User: A cysteine sits among greasy side chains at this site on carboxymethylenebutenolidase from Planktomarina. How does the starting nanobody meet it?

Target: MNITKLTASDGFEFESYLVKPASKPRGAIVVLQEIFGVNSHIRSICKRLVENGYVVIAPAIFDRIQPGFESGYTSEEVARAKSLMQSFKIDTALLDLDAAREHVASSGNVGLVGFCLGGSLSWLAATRLNGFSCASSFYGGMVQQFAAEVARCPVQFHYGVDDASIPAENYEEVQKQNPEAEFYLYENAGHGFNCDQRESYAAKPASIAWTRTLAFLQTNLSKP

Starting nanobody: QVQLVESGGGLVQAGGSLRLSCAASGSIDGIATMGWYRQAPGKERELVAAINLIFFVTYYADSVKGRFTISRDNAKNTVYLQMNSLKPEDTAVYYCAAKDFERGKYYWGQGTQVTVSS

A model of the two together, with the target as the first chain:
Amino acid sequence: MNITKLTASDGFEFESYLVKPASKPRGAIVVLQEIFGVNSHIRSICKRLVENGYVVIAPAIFDRIQPGFESGYTSEEVARAKSLMQSFKIDTALLDLDAAREHVASSGNVGLVGFCLGGSLSWLAATRLNGFSCASSFYGGMVQQFAAEVARCPVQFHYGVDDASIPAENYEEVQKQNPEAEFYLYENAGHGFNCDQRESYAAKPASIAWTRTLAFLQTNLSKP
Amino acid sequence: QVQLVESGGGLVQAGGSLRLSCAASGSIDGIATMGWYRQAPGKERELVAAINLIFFVTYYADSVKGRFTISRDNAKNTVYLQMNSLKPEDTAVYYCAAKDFERGKYYWGQGTQVTVSS
């Protein structure tokens, strides 16, 4: 039983995937989905993080569009997920992820880890919300658009050199505007390089990025 | 497979305007980004403008900012490049390009010539 129901500050009810470690938690992590819902990949990320001693929650931010949506990666599934983005709203997604943060805040400091859409939302949560101790952003396609906003906590960026969705000029602008953030660029890695359930998976970059993410979380979530 | 068909090129005087079109067909569901590259004689092909088809974020090369606008028509799977205040330096073959979401593979159109006379 890993599903919990939350209520955002505007009254909207949505589901989250919630997993807890067997021992006293080292803190908590909000995991932010791609455009495919809280699917098997996102759930596997959550399970890997709980194995590292964190309480982990993944809000279903597409519940505002289509409750219970989750998807694989066939061409038809990609097309469906892309169509849902036409109804997506940043402001309401931020309400949902903040409700997830509040839900796990009793477990210690709260960090963010997000991928694709969730990578962009990790940045925006760091610049617009209080209560997060750090944010690790993977291949966020919208970050450049908001790169001038000022983060309220440490931020870490992961980009693939071969990312078809993010021209080099865009992630270079992110780095230029945010010189104090950790910034990692991976050769032989495209969009979604961390997803081991897709053809885009790049095992070596994913392993390095994961190690860097865990170190970043340990450093920033252990602080008073 | 993805096919890209450009149209709208031609000869125009400096200060004039052109609108390029790129219609995409075939297995287009997996395309993440569409855009325009150009190649002048003896020069490397350069990115001019791009639009992300998932998040609708646009990019423009510094040399064309404020003069060129990329847009799309989702119903027709078509991307446009509105080119205003054209300069002789804009003379090039303009190529429509698309990038696959999963693998980052490029698909290219045949190119359309834009010539800006002084």
């Amino acid at each position: 039983m890993n599903i919990t129901k939350l209520t955002a500050s505007d009254g909207f009810e949505f589901e989250s995937y919630l997993v807890k470690p067997a021992s006293k938690p080292r803190g908590a992590i909000v995991v932010l989905q791609e455009i495919f819902g809280v699917n098997s990949h996102i759930r596997s990320i959550c399970k890997r993080l709980v194995e590292n001693g964190y309480v982990v929650i993944a809000p279903a931010i597409f519940d505002r569009i289509q409750p219970g949506f989750e998807s694989g990666y066939t061409s038809e599934e990609v097309a469906r997920a892309k169509s849902l983005m036409q109804s997506f709203k940043i402001d309401t997604a931020l309400l949902d992820l903040d409700a997830a943060r509040e839900h796990v805040a009793s477990s210690g400091n709260v960090g963010l880890v997000g991928f694709c859409l969730g990578g962009s939302l990790s940045w925006l949560a760091a610049t617009r919300l209080n209560g997060f101790s750090c944010a690790s952003s993977f291949y966020g396609g919208m970050v450049q658009q908001f790169a001038a906003e000022v983060a309220r906590c440490p931020v870490q960026f992961h980009y693939g050199v071969d990312d078809a969705s993010i021209p080099a000029e865009n992630y270079e602008e992110v780095q230029k505007q945010n010189p104090e953030a950790e910034f990692y660029l991976y050769e032989n890695a495209g969009h979604g390089f961390n997803c081991d359930q897709r053809e885009s998976y790049a095992a070596k970059p994913a392993s390095i990025a994961w190690t860097r993410t865990l170190a970043f979380l340990q450093t920033n979530l252990s602080k008073p | 497979q993805v096919q890209l068909v450009e149209s709208g090129g031609g000869l125009v005087q400096a200060g004039g305007s052109l609108r390029l079109s790129c219609a995409a067909s075939g297995s287009i569901d997996g395309i993440a980004t569409m855009g325009w590259y150009r190649q002048a004689p003896g020069k490397e092909r350069e990115l001019v403008a791009a639009i992300n088809l998932i998040f609708f974020v646009t990019y423009y090369a510094d040399s064309v900012k404020g003069r060129f606008t990329i847009s799309r028509d989702n119903a027709k799977n078509t991307v446009y490049l509105q080119m205003n205040s054209l300069k002789p330096e804009d003379t090039a073959v303009y190529y429509c390009a698309a990038k696959d979401f999963e693998r980052g593979k490029y698909y290219w159109g045949q190119g359309t010539q834009v010539t800006v006379s002084s």

Advisor: All structures and outcomes here are computed estimates, not measurements. Numbering runs sequentially along each chain, without an antibody scheme.

That cysteine is target C116. Binder F55, in CDR2, rests against it and target M85, L117, G141 and M142. The CDR1 backbone hydrogen-bonds to target K82, while CDR3 reaches target F36, H191 and R198. Mutations always refer to the binder.

User: After I54M+F55I+D100N+F101P, how well does it bind?

Advisor: Less well, by prediction. In the current lead, binder I54 lies against target I35 and K82, D100 grazes target A164, and F101 meets target F36, H191 and R198. This candidate cannot be placed reliably. Losing the aromatic rings at 55 and 101 may remove nonpolar contact, but no single mutation can be blamed.

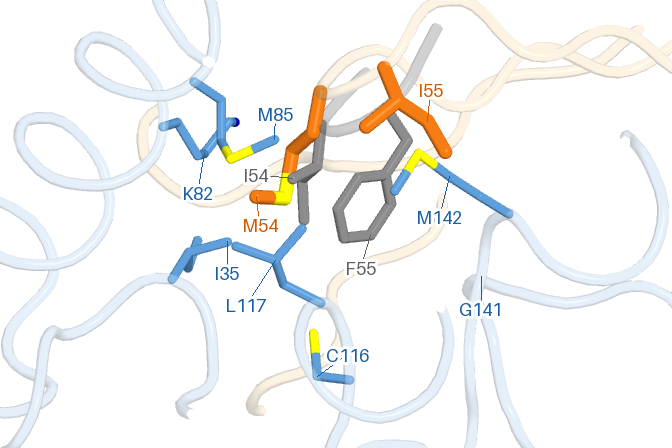
F55I and I54M overlaid on the earlier pose near target I35, M85 and C116, with old side chains gray, new ones orange and target residues blue. In every panel, a dashed line is a polar contact in that particular model; the description keeps to bonds found in a majority of the models.

User: Is N52Y+K99W+R103N expected to bind less well than the current lead?

Advisor: Yes, weaker binding is predicted. Binder N52 in CDR2 hydrogen-bonds to the backbone of target S165, while in CDR3, K99 leans on target A164 and R103 brushes target E199. The new arrangement is uncertain, though bulky rings might crowd that target loop.

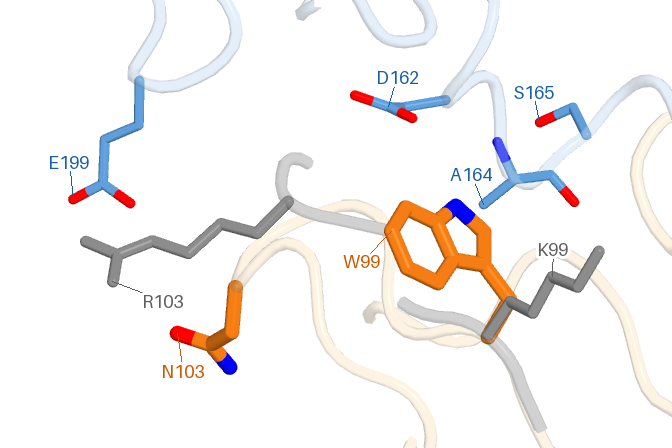
K99W and R103N overlaid on the earlier pose near target D162, A164, S165 and E199.

User: Should A32P be considered a gain-of-binding mutation?

Advisor: No, it is predicted to lose binding. Binder A32 in CDR1 only skims target S165, and the candidate has no dependable placement, so contacts explain little. Proline may distort the loop's backbone.

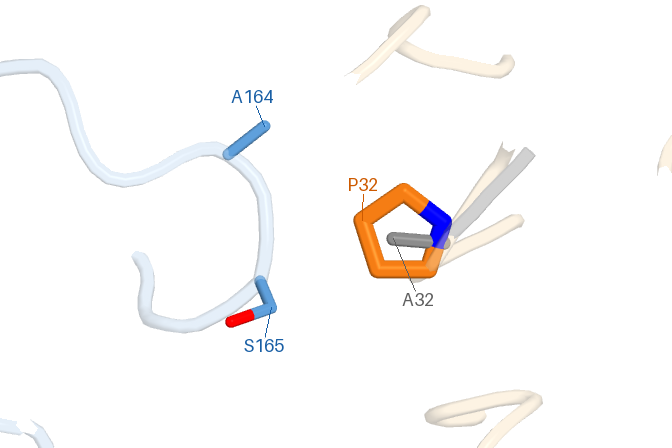
A32P beside target A164 and S165.

User: Is N52S+V57P+F101L+K105L likely to gain or lose affinity?

Advisor: It is expected to lose affinity. It alters binder N52's hydrogen-bonding group and F101's ring, and puts proline where CDR2 lightly meets the target around M142. Binder K105 has no lasting contact to lose. Without a trustworthy model of the complex, the cause stays open.

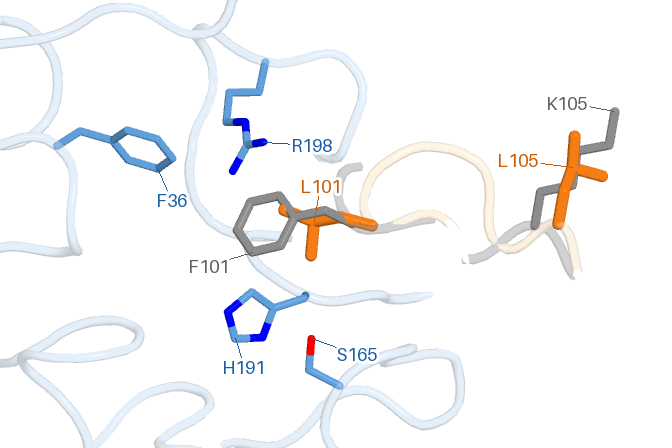
F101L and K105L with target F36, S165, H191 and R198.

User: How well does the nanobody bind after K99V+D100W+F101E?

Advisor: About as well as before, by prediction, so the current lead stays. Binder V99 keeps the contact with target A164, which W100, like the aspartate, only grazes. E101 trades the ring's packing for a salt bridge to target R198, which may compensate. Elsewhere, binder framework L47 gains target P167, but binder E102 comes near the like-charged target E199.

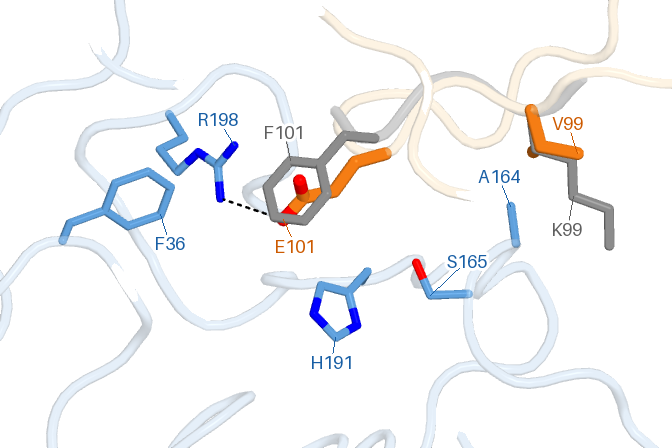
F101E and K99V with target F36, A164, H191 and R198.

User: Would one expect V57T to bind less well than the current lead?

Advisor: No, comparable binding is expected, and the mutation is not kept. Threonine turns valine's glancing contact with target M142 and Q145 into firmer packing, and binder F56 gains target Q86. A similarly sized side chain with a hydroxyl seems acceptable on this partly polar surface.

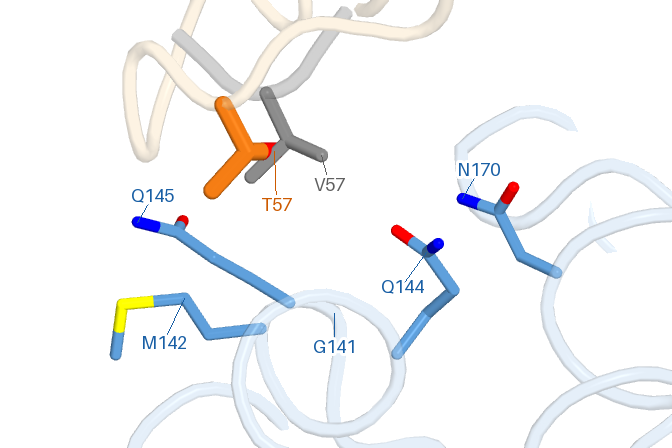
V57T near target M142, Q144, Q145 and N170.

User: Does Y59K count as a gain-of-binding mutation?

Advisor: No, the prediction is a loss. Binder Y59 in CDR2 rests against target E169. Lysine looks like a natural partner for that acid, yet the candidate finds no convincing placement. Perhaps packing matters more here than opposite charge.

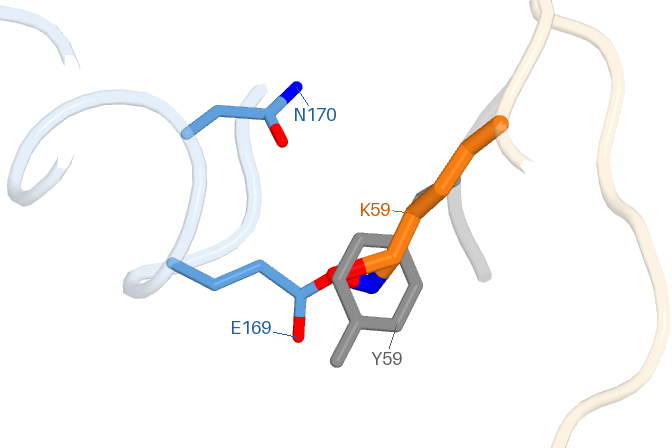
Y59K beside target E169 and N170.

User: Assess whether G30S+V57T+E102L is likely to gain or lose affinity.

Advisor: It is predicted to gain affinity and becomes the current lead. Binder S30 in CDR1 brushes target V78 and K82, where glycine has no stable contact, and T57 again meets target M142 and Q145. L102 gives up the salt bridge to target R198 for light contact with target Y73, S75 and E199. Binder F101 also loses target R198, and binder T33 loses its hydrogen bond to target A164.

These contacts hardly explain the gain. Since V57T alone is neutral, the other mutations or the combination presumably account for it.

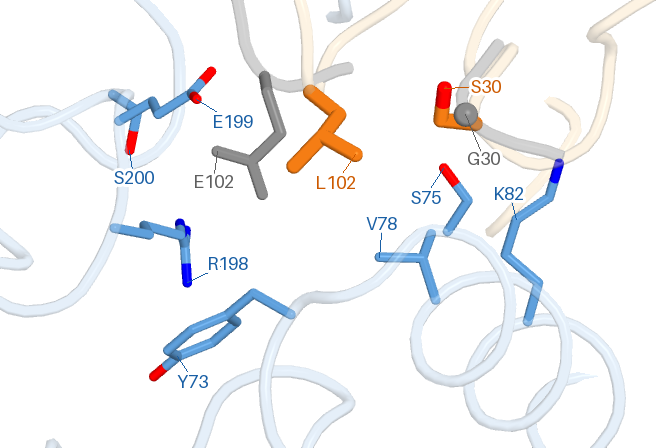
E102L and G30S with target Y73, V78, K82 and R198.

User: With G104R added, how well does it bind?

Advisor: Predicted binding is about the same, so the current lead stands. Binder G104 in CDR3 has no persistent contact, whereas arginine forms a salt bridge with target D162, and binder T33 regains its hydrogen bond. The cost of taking charged groups out of water may cancel the benefit.

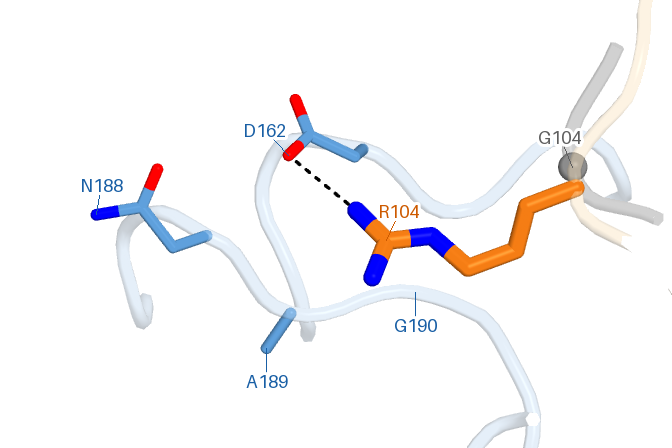
G104R near target D162, N188, A189 and G190.

User: Is F101T expected to bind less well than the current lead?

Advisor: Yes, much weaker binding is predicted. In the current lead, binder F101 nestles against target F36, V78 and H191, and with threonine no reliable arrangement emerges. It is probably too short either to fill that space or to reach target R198 as glutamate does.

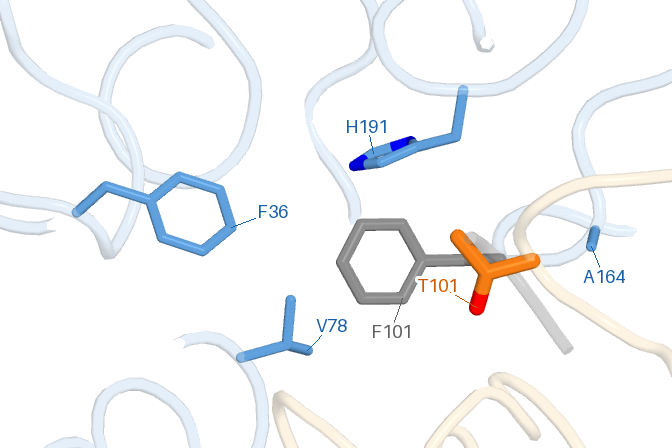
F101T among target F36, V78, A164 and H191.

User: Should D29L+F55S+F101Q be considered a gain-of-binding candidate?

Advisor: No, it is modelled to lose binding, and the nanobody sits differently. Binder D29 contacts target S75 and A79 and makes a backbone hydrogen bond to target K82, while L29 holds nothing steadily. Binder S55 and Q101 end up at target C153 and V150, away from their old partners. Replacing both rings with polar groups plausibly removes the anchors, though the effects are not separable.

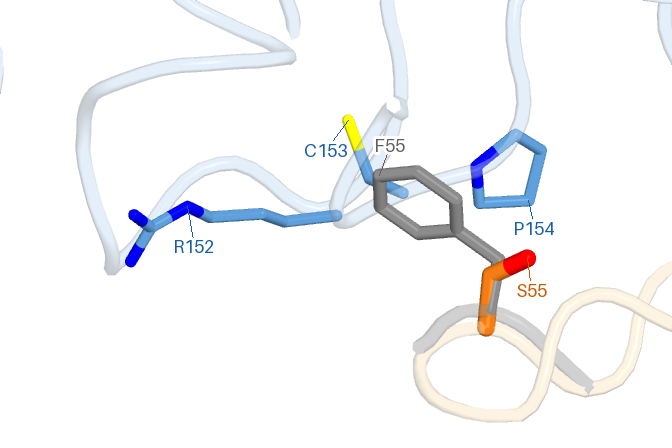
F55S with the old binder overlaid on the new pose, near target R152, C153 and P154.

User: Is Y59V+D100Y+F101L+G104R likely to gain or lose affinity?

Advisor: A gain is predicted, and all four mutations enter the current lead. Binder V59 sits against target P167 and N170 in place of E169. L101 keeps target V78 and H191 but leaves F36. Y100 loses the faint touch on target A164, and R104 merely skims target N188 and S200.

Elsewhere, binder S30, I54 and L102 gain target V78, M85 and R198 respectively, while binder D29 loses target S75 and A79, and F55 loses target G141. Smaller nonpolar side chains may let the interface settle, but no mutation earns the credit alone.

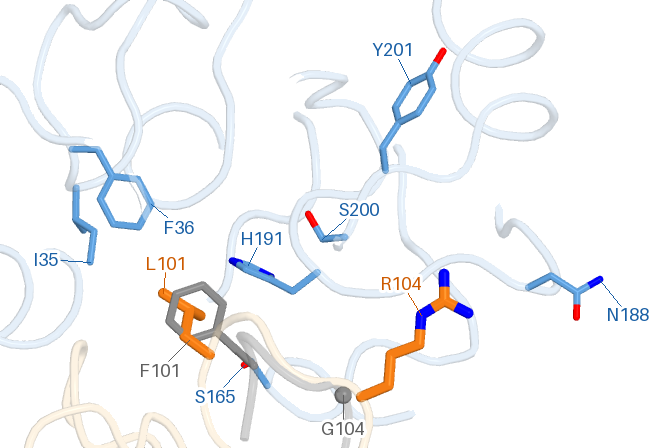
F101L and G104R with target F36, N188, H191 and S200.

User: After S30G+V59Y+L102D, how well does it bind?

Advisor: Far less well, by prediction. Binder L102 now lies against target F36, Y73, V78 and R198, whereas aspartate puts negative charge beside target E199. G30 only brushes the helix where serine meets target V78 and A79, and Y59 contacts target P167 and E169, leaving N170. Binder D29 regains target A79 but loses its hydrogen bond to target K82. Lost packing and repulsion at 102 are plausible causes, though the reversions may contribute.

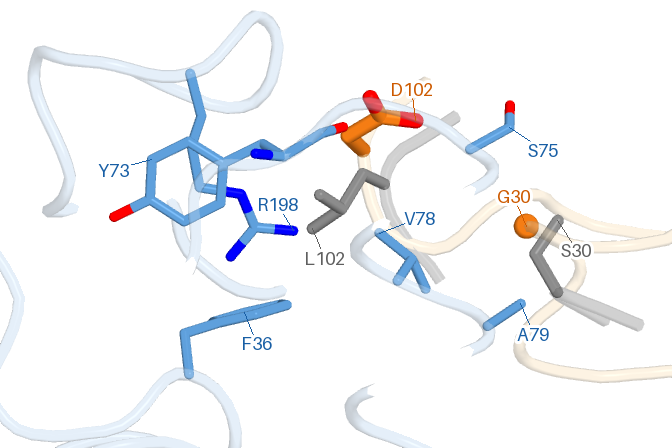
L102D and S30G with target F36, Y73, V78, A79 and R198.

User: Would one anticipate Y106E binding less well than the current lead?

Advisor: No, better binding is predicted, and the mutation is kept. Binder Y106 in CDR3 leans on target A164, while glutamate makes no sustained contact. Binder N52, however, recovers its hydrogen bond to the backbone of target S165. Removing the ring may let that target loop sit better against CDR2.

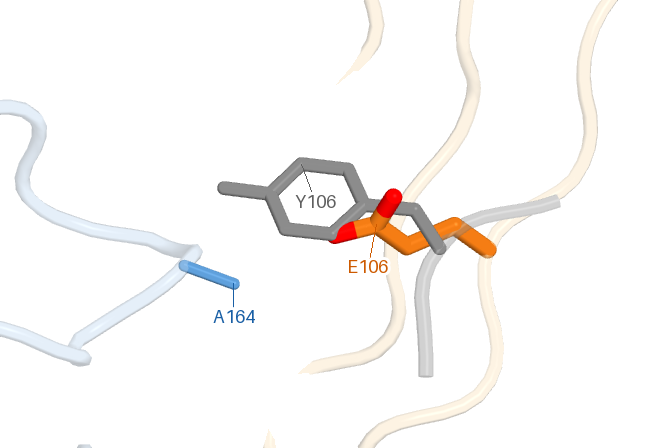
Y106E beside target A164.

User: Which design comes out best overall?

Advisor: The one carrying G30S+V57T+Y59V+D100Y+F101L+E102L+G104R+Y106E. It is predicted to bind far better than the start, with a confidently modelled interface.

Final nanobody: QVQLVESGGGLVQAGGSLRLSCAASGSIDSIATMGWYRQAPGKERELVAAINLIFFTTVYADSVKGRFTISRDNAKNTVYLQMNSLKPEDTAVYYCAAKYLLRRKEYWGQGTQVTVSS

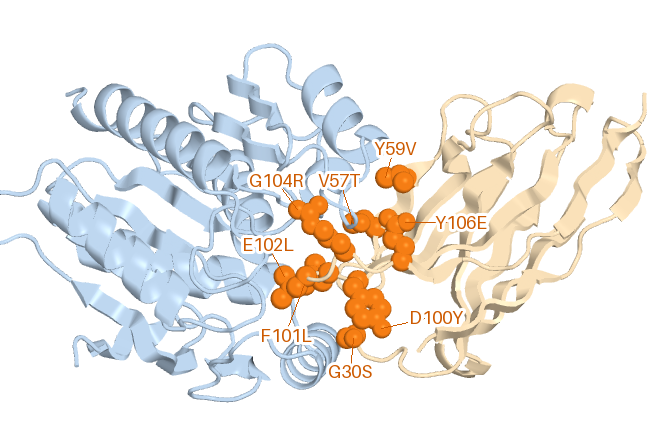
The whole final complex, with the target pale blue, the binder pale orange and side chains that differ from the start as orange spheres.

User: What does this target want from a binder?

Advisor: The predictions favor a nonpolar centre, with binder I54 and F55 covering target I35, M85, C116, L117 and M142, although neither is mutated alone. In CDR3 they favor a sizeable hydrophobic residue at 101 against target H191, and leucine at 102 against target F36, Y73, V78 and R198.

Around that centre, they favor compact side chains at binder 30, 57 and 59, backbone hydrogen bonds from binder D29 and I31 to target K82, and binder N52's bond to target S165. Glutamate is preferred over tyrosine at binder 106.

They disfavor proline at binder 32, lysine at 59 and especially threonine at 101. From combined mutations only, they also argue against aspartate at 102 and against removing F55's ring. New salt bridges bring no clear predicted gain.